# A nanobody meets an AdoMet activation domain-containing protein

How does a binder grip a surface where charged and greasy side chains lie side by side? That was the problem posed by our target, an AdoMet activation domain-containing protein. Its strands and loops mix acids and a lysine with aromatic and aliphatic groups, and covering a charge costs energy unless a partner replaces the lost water.

The target sequence: MRQPDIEIYLKDEDVDHKAIAQWLGKALGFCSDWKQKGQTWKCTAGTVAVTWLPRAVGKWNSLHLDSDQTPWEDDIACARAAFKALNVEVRCAPGTWVEEESDETADRWIRVSADGEEEITWRTA

The starting nanobody: QLQLVESGGGLVQAGGSMRLSCAASRNSRFNLMGWHRQAPGKQRELVAKIESGTITYADSVKGRFTISRDNTKNTVYLQMNSLKVEDTAVYYCAAIHFPTRETYWGQGTQVTVSS

The predicted pose of the binder on its target:
């Protein structure tokens, strides 16, 4: 099932909006100049609207790709690509498990790292 | 594109009850969620909101409407009791998208209260 957008969180190490543009430029196409809006950074990569928010959750930066025209069908696919390209831990929601309704769903996340992929509990609010 | 989708509107007699629902089109993070309404010829006004566990109601609905949120479904509800003809409006869901800080609006759902 292809998602309408992508939402992933990258650990705050040596990755900034410039590194993101370099990666997305290769993955999606030409990146426009970044424009800062409040705490967010915005650009367009190919036809995809991009928002980067440094430290959206503690040391975790959020990346939002507002399009279904990316090469990734879901957040996990994008998280894998981001980890491979940027070598930082990436977290994302567990995708299509939204069809299983439980109180724990909002705190269930997938961690993509050098240790593989694993489900974790992460309270972001 | 990520969307907020309202449901539950329609026609109800004065004094009746109705429950509105608003859900995101996918599992995503929203920081603030709430309801606004717009009657014909009037400006859109806040009805109720939940922000960081704090609930706010407009004076005109206090005691009659209850907002609640189901975090497992990214869904916000508006339970409307003791409805009045003056409550007739298009009701819009609104939320602040956590990763972008942008406000998203639903398409609106019509609530009509007949005497």

All the structures and binding outcomes here were computed, not measured. Residues are numbered sequentially along each chain, without an antibody scheme. Each mutant was made from the current lead, initially the starting nanobody, and ranked against it.

## The arginines of CDR3 and CDR1

We begin in CDR3 with R101→G, which removed an arginine lying against target L53. The predicted interaction was essentially unaffected, and the lead stayed. Glycine made no lasting contact and the pose shifted: binder N27 reached target A106, R108 and W109, while binder R26 and R29 lost some packing. Those changes may have cancelled out.

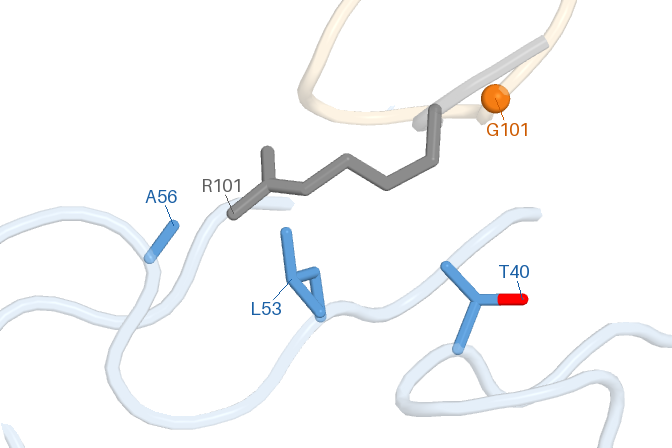
R101→G near target T40, L53 and A56, with the old side chain gray, the new one orange and target residues blue. In every panel, a dashed line is a polar contact in that particular model; only those that persist from model to model count as bonds in the text.

R29→Y replaced a CDR1 arginine that touched target W109 and T124 and hydrogen-bonded to the latter. The modelled interface became weaker, with no reliable pose. Perhaps a rigid ring could not reproduce arginine's flexible reach.

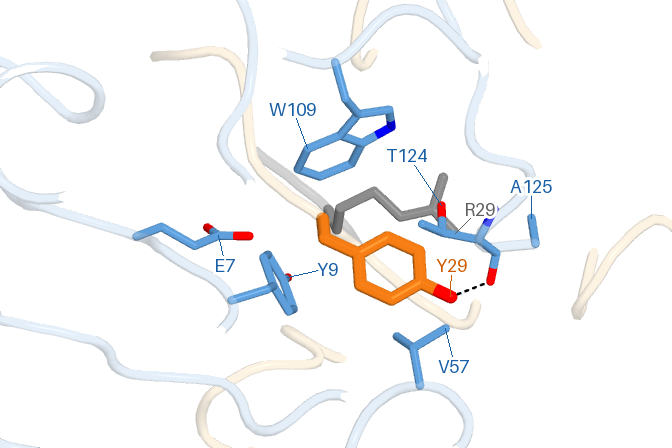
R29→Y among target E7, Y9, W109 and T124.

R26→N changed an arginine that rested on target P4 and D5 and formed salt bridges with D5 and D75. Predicted affinity sank below the current lead's. No clear placement emerged, but a short, neutral amide would presumably forfeit those charge pairs.

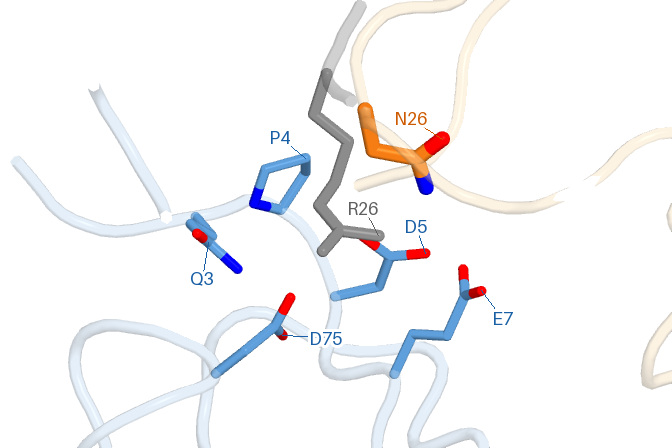
R26→N, overlaid on the earlier pose, near target P4, D5 and D75.

## CDR1's margin and the target's strands

N31→I altered a CDR1 residue with no steady hold on the target. The predicted interaction benefited, and this mutant became the current lead. Isoleucine made no steady contact either. Elsewhere, the backbone of binder L2 gained a hydrogen bond to target D66, while packing on target W109 and A56 was lost. These contacts did not clearly explain the gain.

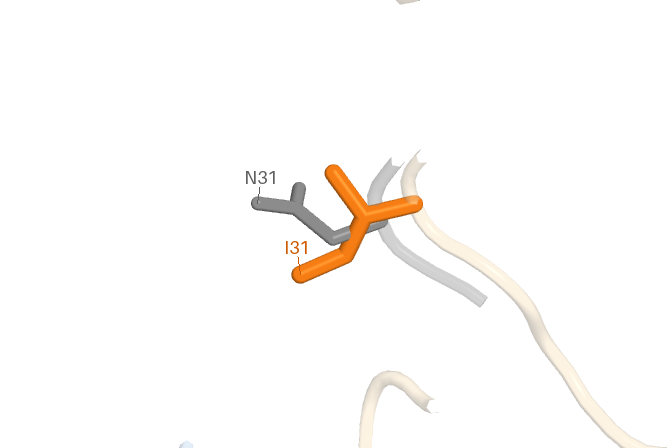
N31→I, with no target residue close enough to draw.

Next came H97→K + R101→T in CDR3. The histidine had leaned on target H64, while the arginine touched target L53 and hydrogen-bonded to the backbone of A56. The computed interface became stronger, and both mutations were carried forward.

Lysine kept the H64 contact and added a salt bridge to target E7, while threonine had no stable partner. Binder P99 traded target E7 and S62 for L53 and A56, and binder T100 left target T51. The new charge pair was a plausible cause, although neither mutation was tested alone.

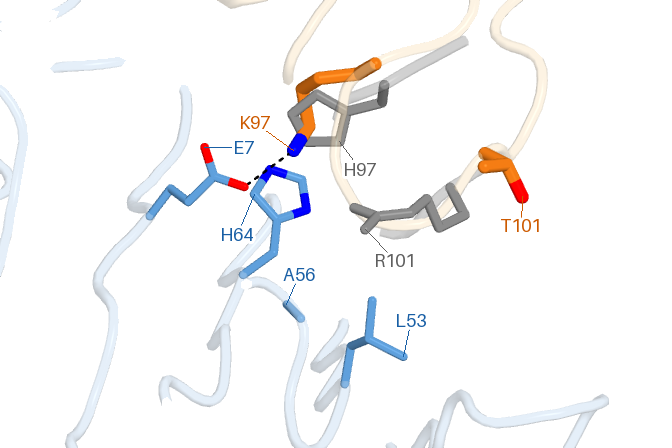
H97→K + R101→T with target E7, L53, A56 and H64.

N27→T + T100→R changed an asparagine then touching target W97 and a threonine seated against target T40 and L53. Expected affinity fell far below the current lead's, and the pose was uncertain. Arginine may have crowded the strands, but either mutation could have been responsible.

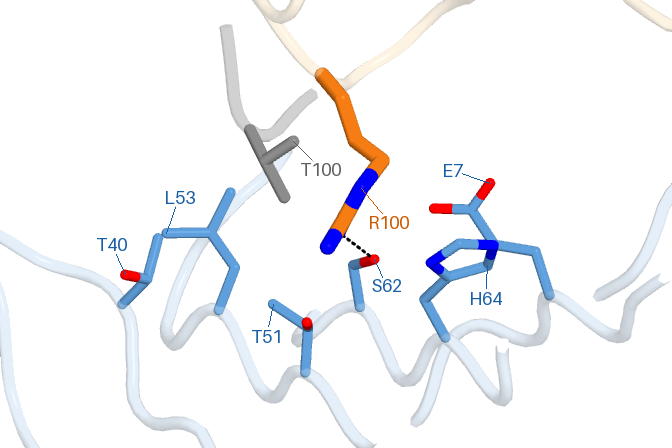
T100→R near target T40, T51, L53 and H64.

## CDR3 and the hydrophobic patch

T101→Y put a ring where threonine had made no regular contact. The predicted interaction suffered badly. Tyrosine only grazed target T124, and the binder shifted, gaining CDR1 contacts with target D5, P94 and E101 but losing its N-terminal hold on P4 and D66. Since arginine, glycine and threonine had all been accommodated here, rigid bulk seemed the likely trouble.

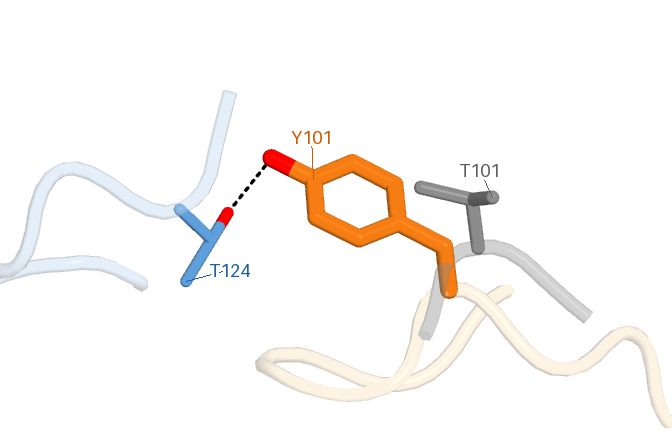
T101→Y beside target T124, with the old binder overlaid on the new pose.

F98→Y added a hydroxyl to a ring that lay against target V57 and T124. The modelled interface became much weaker, and no dependable pose remained. One possible reason was the cost of burying a hydroxyl without a hydrogen-bond partner.

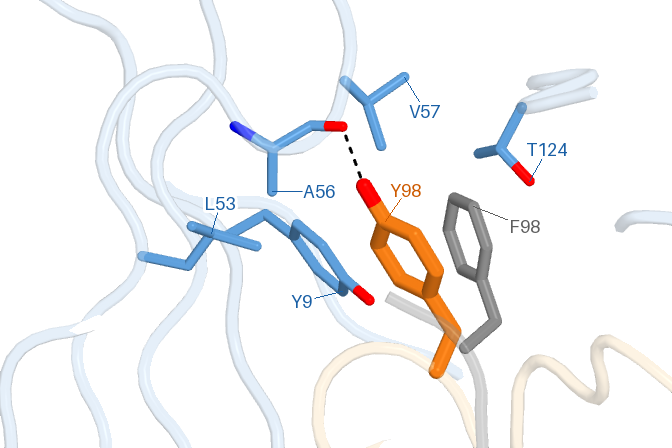
F98→Y among target Y9, A56, V57 and T124.

Next door, P99→Y replaced a proline nestled among target Y9, L53, A56 and S62. Predicted affinity dropped far beneath the current lead's, with no settled arrangement. Proline is compact and restricts the backbone, so tyrosine may have spoiled both the fit and the loop's shape.

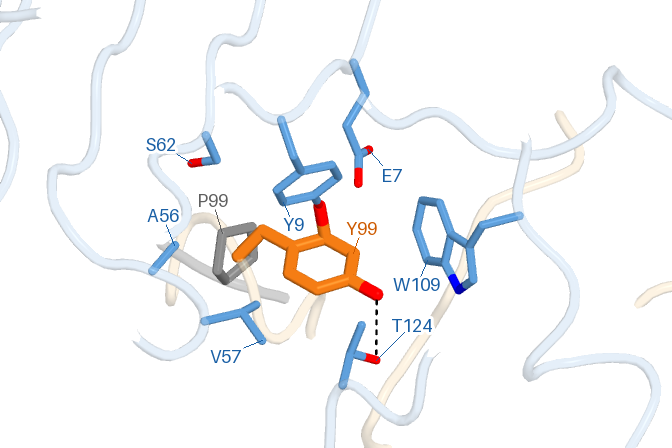
P99→Y near target E7, Y9, A56 and S62.

## Along the flanks of the loops

T103→E added a negative charge at a CDR3 position lacking any persistent target contact. The computed interaction was about the same, so the lead kept threonine. Glutamate found no partner, although binder T100 regained target T51. The new charge probably remained in water.

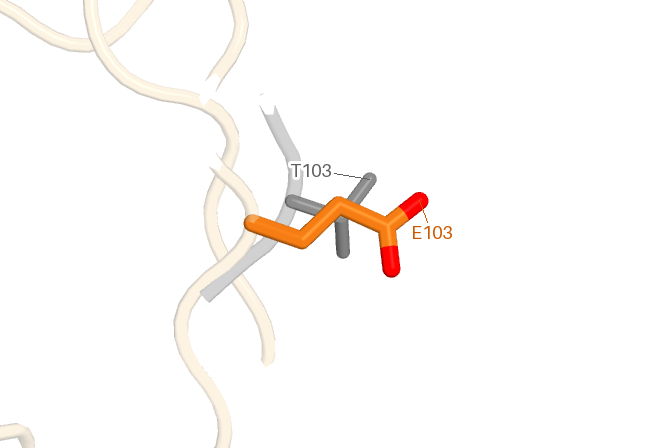
T103→E, with no target residue within drawing range.

S28→I + F30→L changed CDR1 residues that had no steady target contacts in the current lead. The interface was predicted to become far weaker, and the binder could not be placed reliably. Direct contacts offered no explanation, though either mutation might have reshaped the loop.

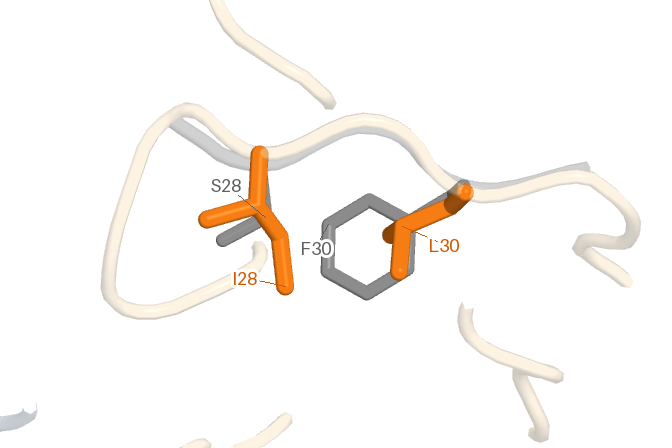
S28→I + F30→L, overlaid on the earlier pose, with no target residue near enough to show.

## The salt bridges and CDR2

R26→T + P99→L replaced both the arginine paired with target D5 and D75 and the proline beside target Y9, L53, A56 and S62. Expected affinity sank far below the current lead's, leaving no trustworthy pose. Lost charge pairing and altered loop geometry would fit the earlier single mutants, but their shares could not be separated.

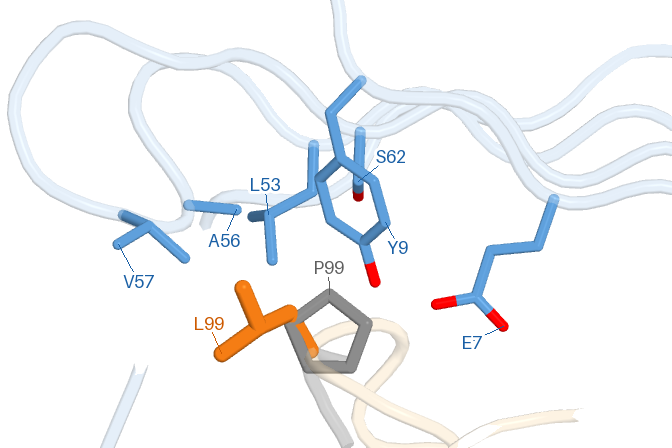
P99→L among target Y9, L53, A56 and S62.

E102→L exchanged the CDR3 glutamate that paired with target K42 for a hydrocarbon side chain. The modelled interaction suffered severely, and the geometry was unresolved. Leucine presumably left that lysine without a countercharge.

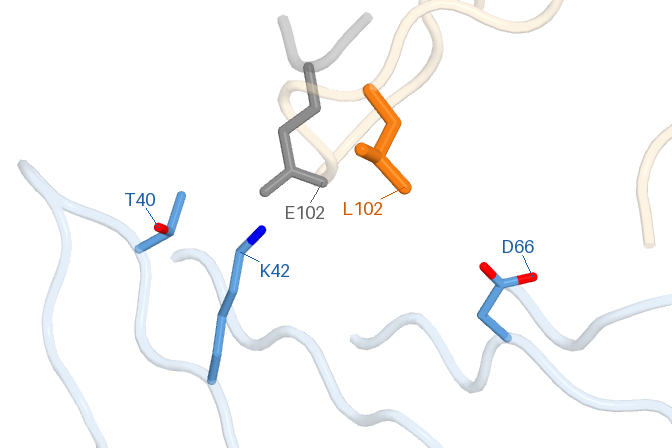
E102→L near target T40, K42 and D66.

In CDR2, S52→R put a long cation in place of a small serine with no consistent target contact. The computed interface became much weaker, with no convincing pose. The contacts did not account for this, though arginine might have disturbed the neighbouring binder loops.

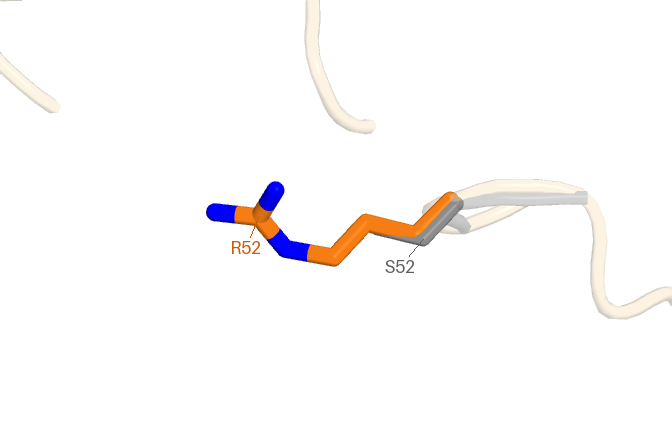
S52→R, overlaid on the earlier pose, with no target residue close enough to include.

## Around target T124 and H64

F98→W enlarged the ring that rested on target V57 and T124. Predicted affinity rose above the current lead's, and this mutant took its place. Tryptophan kept both contacts and also reached target Y9. Its broader ring probably covered the patch more fully, without the projecting hydroxyl that tyrosine had brought.

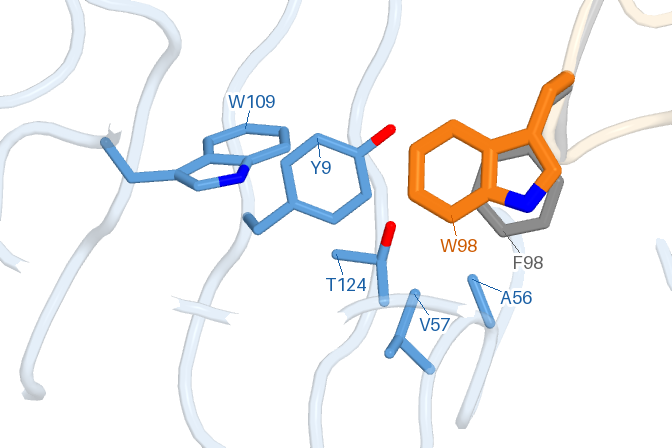
F98→W with target Y9, V57, W109 and T124.

R29→K + P99→L changed an arginine hydrogen-bonded to target T124 and the backbone of A106, along with the proline touching target Y9, L53 and A56. The predicted interaction suffered greatly, and no firm pose emerged. Lysine preserved the charge but lacked arginine's spread of hydrogen-bond donors. Still, losing proline might have been enough by itself.

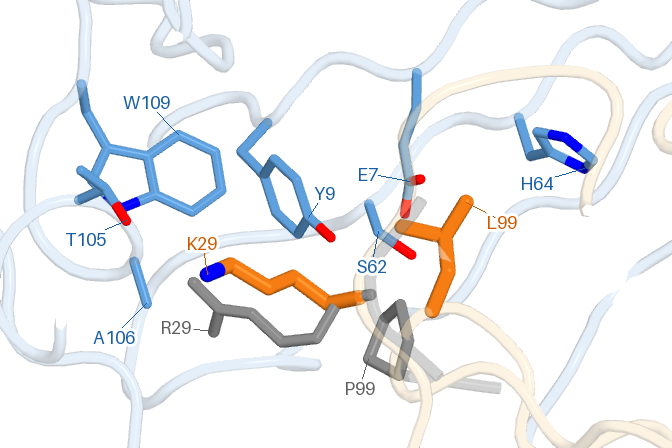
R29→K + P99→L, overlaid on the earlier pose, near target Y9, S62, A106 and W109.

Y104→N removed a CDR3 ring that only brushed target H64 and D66. The modelled interface became far weaker, with the binder's position in doubt. Such light contacts hardly explained the loss, so the ring may have supported the base of the loop.

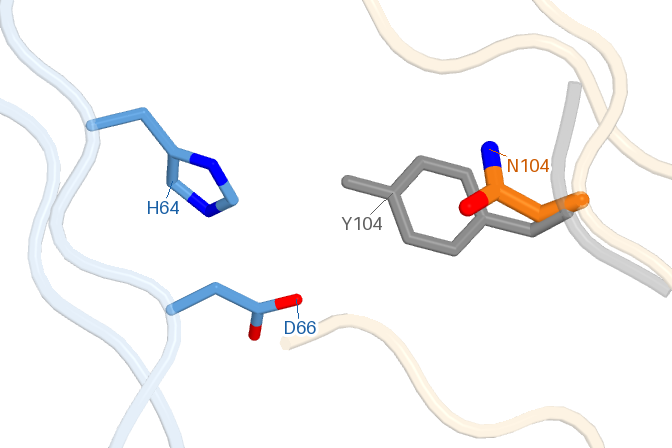
Y104→N, overlaid on the earlier pose, beside target H64 and D66.

## The whole interface

The best design of the series carried N31→I + H97→K + F98→W + R101→T. It ranked far above the start in predicted binding, and its interface was modelled with confidence.

Its sequence: QLQLVESGGGLVQAGGSMRLSCAASRNSRFILMGWHRQAPGKQRELVAKIESGTITYADSVKGRFTISRDNTKNTVYLQMNSLKVEDTAVYYCAAIKWPTTETYWGQGTQVTVSS

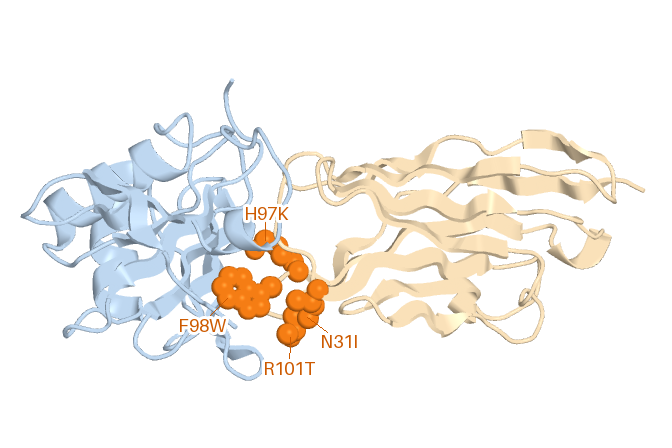
The final complex, with the target pale blue, the binder pale orange and side chains that differ from the start as orange spheres.

So what did this target want? The predictions favored a hydrophobic centre in CDR3, with a broad tryptophan at binder position 98 against target Y9, V57 and T124, a compact proline at 99 against target Y9, L53 and A56, and a small threonine at 100 against target T40 and L53.

Around that centre they favored complementary charges: binder R26 with target D5 and D75, binder E102 with target K42, and binder K97 with target E7, although K97 was only introduced together with T101. Binder R29 supplied hydrogen bonds to target A106 and T124, and the binder's N-terminus held target P4 and D66. Isoleucine was preferred over asparagine at binder position 31, for reasons that remained unclear.

On the binder, the predictions argued against neutralizing 26 or 102, placing tyrosine at 29, 98, 99 or 101, and introducing arginine at 52 or asparagine at 104. Those last cases suggested that a residue with little target contact was not necessarily free to change.